# Antibody Fv variants against ARHGAP6

Target, human Rho GTPase-activating protein 6 (ARHGAP6): LSLNPIYRQVPRLVDSCCQHLEKHGLQTVGIFRVGSSKKRVRQLREEFDRGIDVSLEEEHSVHDVAALLKEFLRDMPDPLLTRELYTAFINTLLLEPEEQLGTLQLLIYLLPPCNCDTLHRLLQFLSIVARHADDNISKDGQEVTGNKMTSLNLATIFGPNLLHKQKSSDKEFSVQSSARAEESTAIIAVVQKMIENYEALF

Starting Fv, numbered sequentially along each chain: VH: EVQLVQSGAEVKKPGESLKISCKGSGYSFTSYWIGWVRQMPGKGLEWMGIIFPAHSMTRYSPSFQGQVTISADKSISTAYLQWSSLKASDTAMYYCARTSYDDYMHYWFDYWGQGTLVTVSS VL: QSVLTQPPSVSGAPGQRVTISCTGSSSNIGAGYNVHWYQQLPGTAPKLLIYGNSNRPSGVPDRFSGSKSGTSASLAITGLQSEDEADYYCQSYDDSLYAYVFGGGTKLTVL

The predicted pose of the binder on its target:
């Protein structure tokens, strides 16, 4: 018997951050690009790490919650997409366009179940953020400012944290390095394709 | 290769306006903040502000808020620094720089333009 | 006066080790914000030397190293060479000023 989706293997931190940002952050211009308080983020991380039932509320800054989510993904001992599959993910870009999504589906299937569930939750969230990037008109005719975070912008930020060869725990902070622009470009393109096509991948 | 190429040196009189440019290439221009840094003759580096070109979101140093305008034209991968009325004290070298970032979105400047010397004198 | 304090100058003989300090406060380095270092050779633009306290970008020799402790950071240069003669700046973020801040700069002279 396969496991029921109601027992999803998504870390509470990831699900909590995504829920909070879906509720409070979708109209925040530059979400994931605005600086946060290291002190507050560290405190929240410690609370989650201790297993406390942390409830992310309206008073928690969307920028702090955004940083917490990114920090968690960077700090994973193995990246979410795994070091083992790094080359396979990158090489999907070498395939004909019509084969790329099917190949990504297979690679996602090869992920550990926890990684697959977490990726699903994350991509669902990121796709929602990207759909709110542009300015819009509400049902009441009011102008709604978009968050300005396109799928490319989100992939640029999240890509290196999801798919890399270096163990991020070997450094005080995991950061994108411009010196690896060619490698970063491929990672960004793969993650962008995942964000844009998440429904087809799961 | 990442490059930032700035517009040429300027000689201006007090009261004149000026807009200098910084063109980025070799990377996704709209995906990184661009910063402006002033260096007065014989002095150190001063952060002026940053812009995220995708939607022209700006953050200014308190020392420069209201003194300059930072803008970008993403269709030509170019950022700008602009004065409406120059003063002699604006004489300095001005650098643009691309940022990199940590997970908390606190930035450092990983690639720098060559600088634009602005001289303001009567 | 600079938010981050650096000595105005340091000097060393070829082959020696020098250090350049960058002293901040509880609102910047002491709050846990990273320190970055730039080298500015005479007549040129600044160049990133160290980022994230201790990381070297590609092309920077390993004789340059950075560290951070408490409210201060340090840049160390071993095996000093004449080409190292330059101005050096630290940089961080200050959460009371809401600003990126540079140190005042240190002129390194190679004797």

All structures and binding effects were computed rather than measured, and may be mistaken.

## 1. Heavy-chain Ala54Asn

Heavy-chain Ala54Asn was predicted to be harmless, scoring level with the starting design, which remained the baseline. In CDR-H2, Ala54 had no stable contact, and asparagine only grazed target Lys148 and Asn153. The pose shifted, but the added amide found no firm partner.

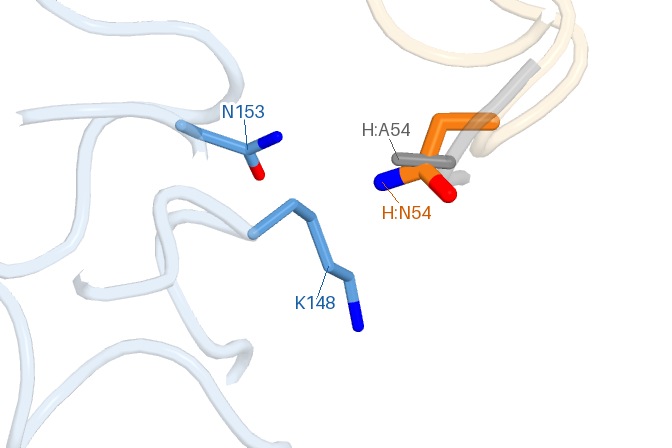
Heavy-chain Ala54Asn near target Lys148 and Asn153, with the old side chain gray, the new one orange and target residues blue. Only one of the repeated predictions is pictured each time, with dashes for its possible hydrogen bonds; the discussion ignores those that don't recur across predictions.

## 2. Heavy-chain Ala54Gly

Heavy-chain Ala54Gly greatly increased predicted affinity and became the baseline. Neither residue held a lasting contact, but neighboring heavy-chain His55 gained a hydrogen bond to target Arg33. Glycine allows backbone angles that other residues resist, so it may have let CDR-H2 settle more favorably.

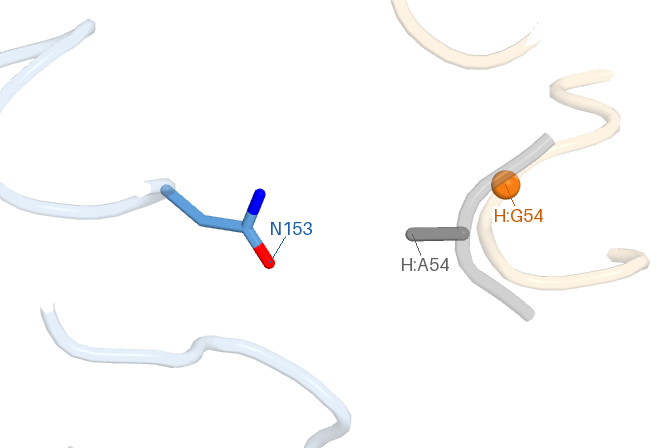
Heavy-chain Ala54Gly beside target Asn153.

## 3. Heavy-chain Ser31Glu/Met105Gln

Heavy-chain Ser31Glu/Met105Gln left predicted affinity about unchanged and was not kept. In CDR-H1, Ser31 had only brushed target Arg33, whereas glutamate formed a salt bridge with it and a hydrogen bond to Asn153.

In CDR-H3, Met105 had rested against target Phe32, Arg33, Val34 and Ile157. Glutamine lost Ile157 but added a hydrogen bond to the Phe32 backbone. Elsewhere, the heavy chain traded contacts with target Glu182 for others with Ser177, so gains and losses may have canceled.

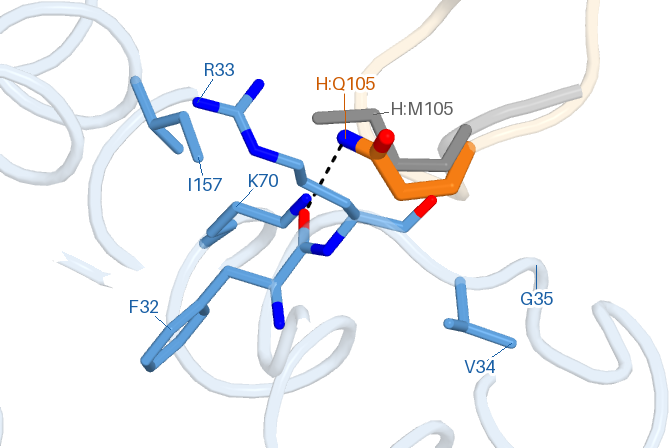
Heavy-chain Met105Gln with target Phe32, Arg33, Val34 and Ile157.

## 4. Heavy-chain Tyr101Leu/Met105Leu

Heavy-chain Tyr101Leu/Met105Leu scored far below the baseline and was dropped. In CDR-H3, Tyr101 had lain along target Ser177 and Ser178, pairing backbone to backbone, while Met105 covered the patch around target Phe32. No reliable pose emerged for the leucines. The tyrosine ring may have supported that pairing, but neither mutation could be blamed individually.

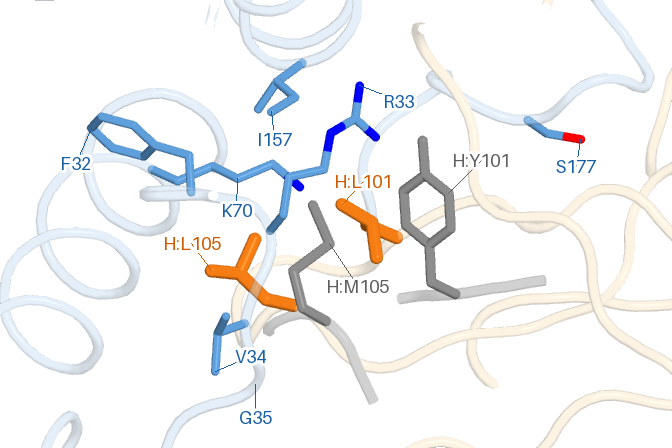
Heavy-chain Tyr101Leu/Met105Leu with target Phe32, Arg33, Val34 and Ser177.

## 5. Heavy-chain Asp103Leu/His106Leu

Heavy-chain Asp103Leu/His106Leu, both in CDR-H3, was predicted to be harmless, and the baseline stood. Asp103 had formed salt bridges with target Arg74 and Arg180 and a hydrogen bond to Ser177. Leucine instead lay against target Lys70, Glu71 and Arg74, keeping the backbone hydrogen bond to Lys70.

His106 had touched target Gly35 and bonded to the Ser36 backbone, whereas its replacement leaned on Lys38. In the shifted pose, nonpolar contact plausibly made up for the lost polar bonds.

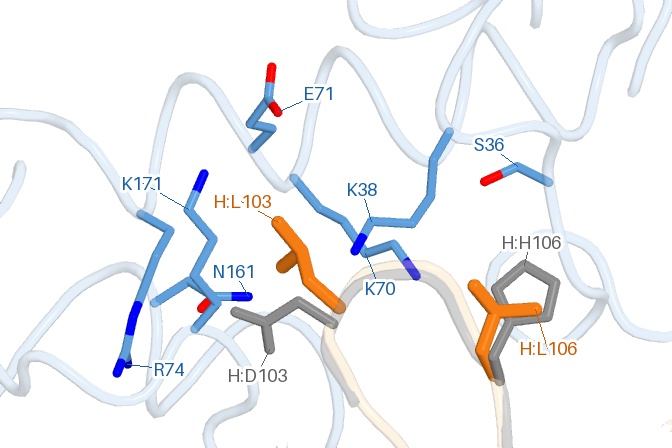
Heavy-chain Asp103Leu/His106Leu with target Ser36, Lys38, Lys70, Glu71 and Arg74.

## 6. Heavy-chain Gly54Arg

Heavy-chain Gly54Arg was predicted to diminish binding sharply, so glycine stayed. Glycine had no persistent contact to lose, and the arginine design could not be placed with confidence. A long, charged side chain may have been hard to accommodate here, on top of the loss of backbone freedom.

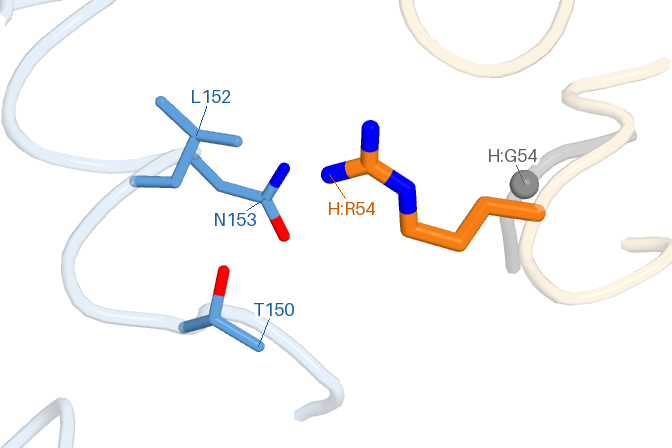
Heavy-chain Gly54Arg near target Thr150, Leu152 and Asn153.

## 7. Heavy-chain Met105Glu/light-chain Asn34Asp

Heavy-chain Met105Glu/light-chain Asn34Asp was predicted to boost binding greatly, and both mutations entered the baseline. Glu105 kept methionine's contacts with target Phe32, Arg33 and Val34, gave up Ile157 and added a salt bridge to Lys70. In CDR-L1, Asn34 had only skimmed target Lys38 and Val175, while aspartate formed a salt bridge with Lys38.

Pairing acids with these lysines probably outweighed the losses elsewhere, including the bond from heavy-chain His55 to target Arg33. Each mutation's share was not separated.

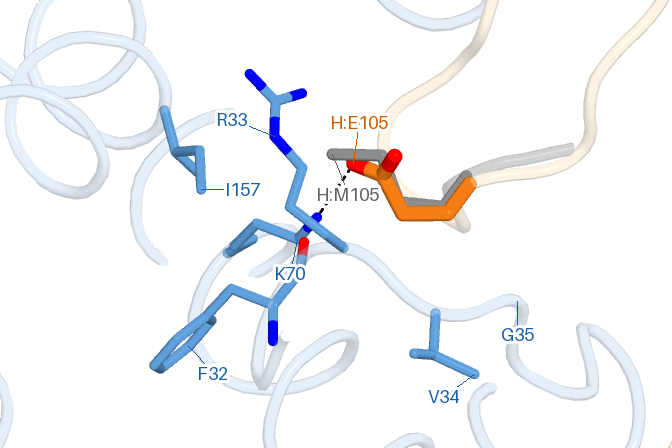
Heavy-chain Met105Glu with target Phe32, Arg33, Val34 and Lys70.

## 8. Heavy-chain Tyr32His

Heavy-chain Tyr32His scored about even with the baseline and was not adopted. The CDR-H1 tyrosine had touched target Ser178 and Glu182, hydrogen bonding to the latter. The smaller histidine retained only Ser178. That bond appeared dispensable, although new contacts elsewhere, such as heavy-chain Ser100 against target Gln176, may have compensated.

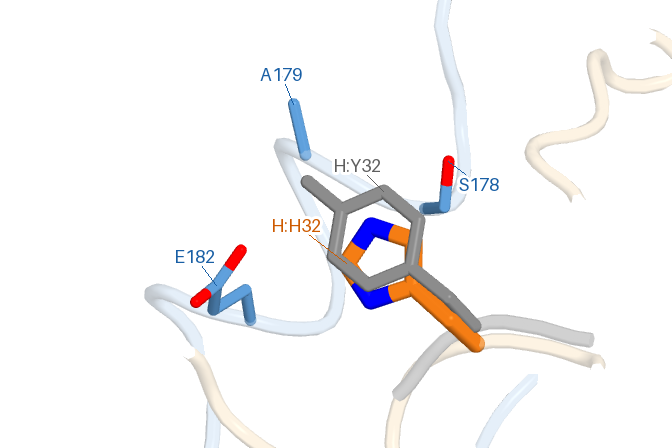
Heavy-chain Tyr32His with target Ser178, Ala179 and Glu182.

## 9. Heavy-chain Phe52Lys/Asp103Phe

Heavy-chain Phe52Lys/Asp103Phe was predicted to be harmless but did not replace the baseline. In CDR-H2, Phe52 had rested on target Arg33, and lysine put a like charge beside that arginine. Phe103 exchanged aspartate's salt bridges for packing against target Lys70, Glu71 and Arg74, with its backbone hydrogen bonds intact. A gain there could have masked repulsion at position 52, or both effects could have been small.

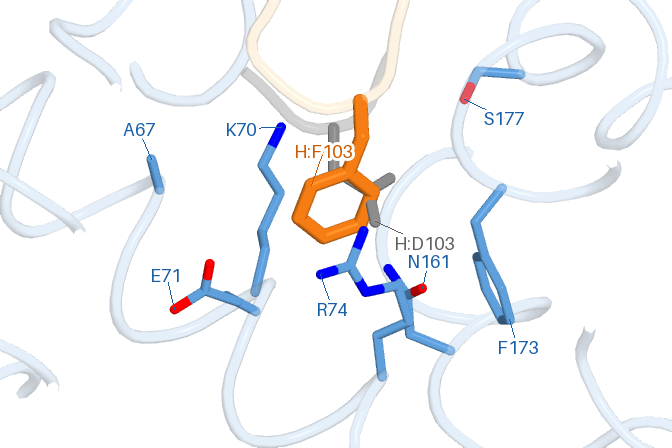
Heavy-chain Asp103Phe with target Lys70, Glu71, Arg74 and Ser177.

## 10. Heavy-chain His55Gln/light-chain Tyr93Lys

With heavy-chain His55Gln/light-chain Tyr93Lys, predicted affinity decreased, and the design was set aside. His55 had sat against target Leu152, Asn153 and Thr156, hydrogen bonding to Asn153 and Thr156. In a different pose, glutamine bonded instead to target Arg33 and the Lys148 backbone.

In CDR-L3, Tyr93 had lightly touched target Val34 and Gly35, and lysine just reached Gly35. Losing the histidine contacts or adding positive charge near a basic surface could each have contributed.

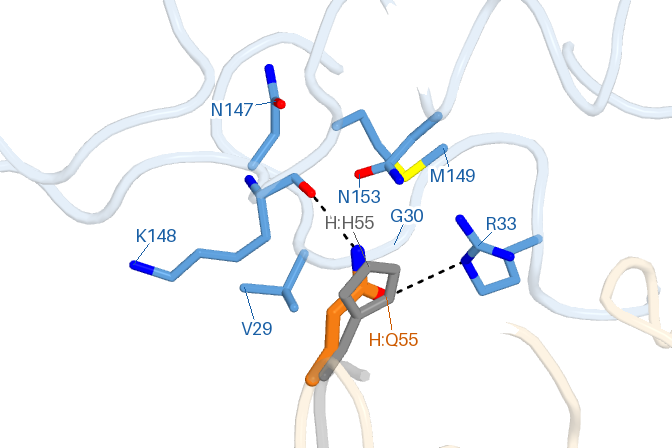
Heavy-chain His55Gln with target Arg33, Lys148 and Asn153, the old binder overlaid on the new pose.

## 11. Heavy-chain Phe52Tyr/Asp103Ile

Heavy-chain Phe52Tyr/Asp103Ile was predicted to be helpful and became the baseline. Tyr52 preserved the ring contact with target Arg33 and also reached Thr156. Ile103 gave up the salt bridges to target Arg74 and Arg180, kept the backbone bonds to Lys70 and Ser177, and nestled against Lys70, Glu71 and Arg74.

The hydrocarbon stems of those charged residues can suit a nonpolar partner. However, leucine and phenylalanine had made similar contacts in designs with no net gain, so the benefit could have come from isoleucine's shape, from Tyr52 or from both.

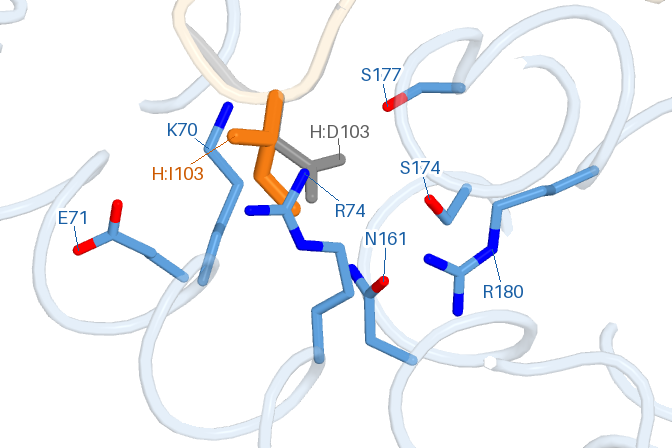
Heavy-chain Asp103Ile with target Lys70, Glu71, Arg74, Ser177 and Arg180.

## 12. Heavy-chain His55Gln/Trp108Glu

Heavy-chain His55Gln/Trp108Glu was predicted to be very harmful and was discarded. His55 had contacted target Leu152 and hydrogen bonded to Asn153, while Trp108 in CDR-H3 lay against target Gln176. There was no dependable pose from which to read new contacts. Both designs containing His55Gln had fallen behind, which suggested a role for histidine, though neither isolated it.

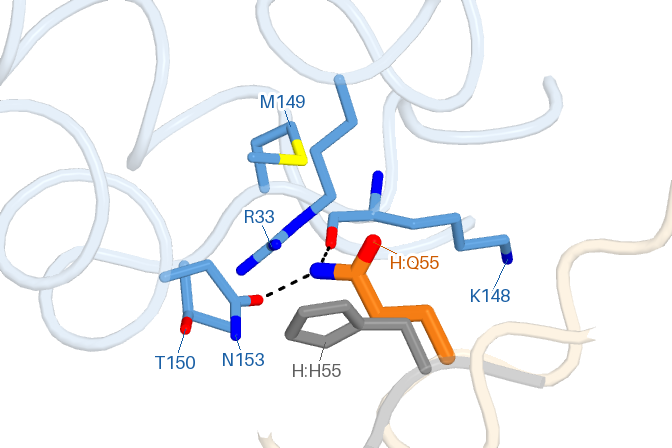
Heavy-chain His55Gln near target Arg33, Lys148 and Asn153, the old binder superimposed on the new pose.

## 13. Heavy-chain Tyr101Gln/Ile103Trp

Heavy-chain Tyr101Gln/Ile103Trp scored far below the baseline, which was retained. Tyr101 had paired with target Ser177 and Ser178, and Ile103 had fitted against the helix bearing target Lys70 and Arg74. The new pose was too uncertain to interpret. Removing the tyrosine ring may have loosened CDR-H3, or tryptophan may have been too bulky.

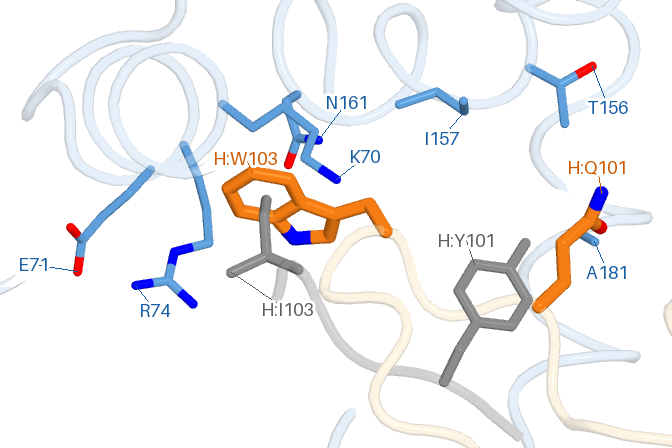
Heavy-chain Tyr101Gln/Ile103Trp with target Lys70, Glu71, Arg74 and Ala181.

## 14. Heavy-chain Glu105Val

Heavy-chain Glu105Val decreased predicted affinity steeply and was not kept. Valine still touched target Arg33 and Val34 and added Gly35, but lost Phe32 and the salt bridge to Lys70. CDR-H1 also lost contacts with target Glu182. This lone mutation suggested that glutamate's charge and reach mattered, since short, branched valine offered neither.

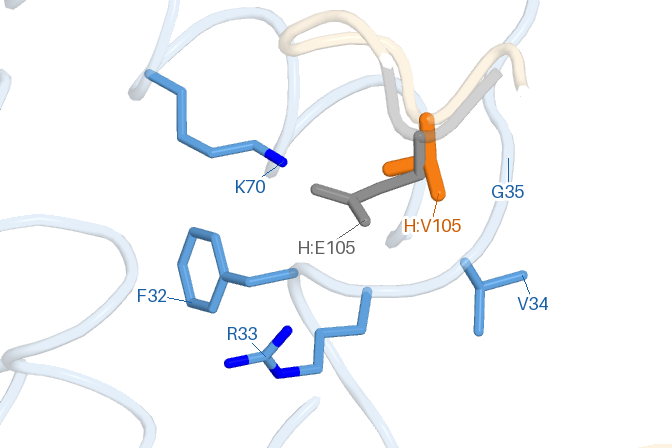
Heavy-chain Glu105Val with target Phe32, Arg33, Val34, Gly35 and Lys70.

## Overall best design

Design 11 was the best, with predicted affinity far above the start. It carried heavy-chain Phe52Tyr/Ala54Gly/Asp103Ile/Met105Glu and light-chain Asn34Asp.

Final sequence: VH: EVQLVQSGAEVKKPGESLKISCKGSGYSFTSYWIGWVRQMPGKGLEWMGIIYPGHSMTRYSPSFQGQVTISADKSISTAYLQWSSLKASDTAMYYCARTSYDIYEHYWFDYWGQGTLVTVSS VL: QSVLTQPPSVSGAPGQRVTISCTGSSSNIGAGYDVHWYQQLPGTAPKLLIYGNSNRPSGVPDRFSGSKSGTSASLAITGLQSEDEADYYCQSYDDSLYAYVFGGGTKLTVL

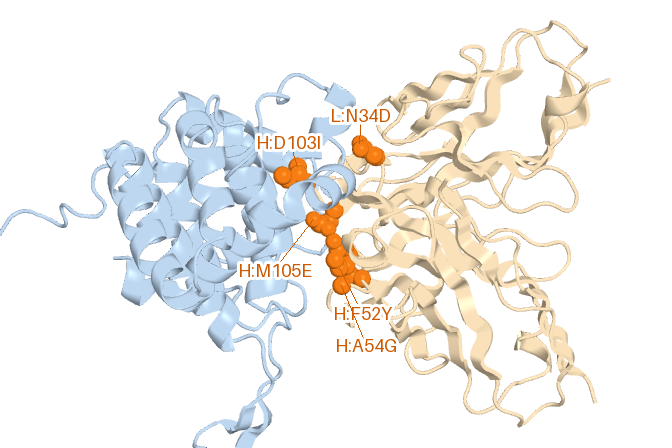
The final complex, with the target pale blue, the binder pale orange and side chains that differ from the start as orange spheres.

## What the predictions favored

The modelled interface centered on CDR-H3. Heavy-chain Tyr101 paired with target Ser177 and Ser178, while heavy-chain Tyr104 and His106 bonded to the backbone of target Ser36, and heavy-chain Tyr107 to that of target Arg33. Tyr104 and Tyr107 were never varied.

The clearest preferences were for glycine at heavy-chain 54 and for glutamate at heavy-chain 105, within reach of target Lys70. With evidence only from paired mutations, the predictions also favored aspartate at light-chain 34 facing target Lys38, tyrosine at heavy-chain 52 against target Arg33, and a medium-sized nonpolar residue, isoleucine, at heavy-chain 103.

They argued against arginine at heavy-chain 54 and valine at heavy-chain 105 and, less directly, against replacing heavy-chain Tyr101 or His55. Acids seemed to suit this basic surface only at particular sites: a design adding a salt bridge at heavy-chain 31 gained nothing, while the best design did without those at heavy-chain 103.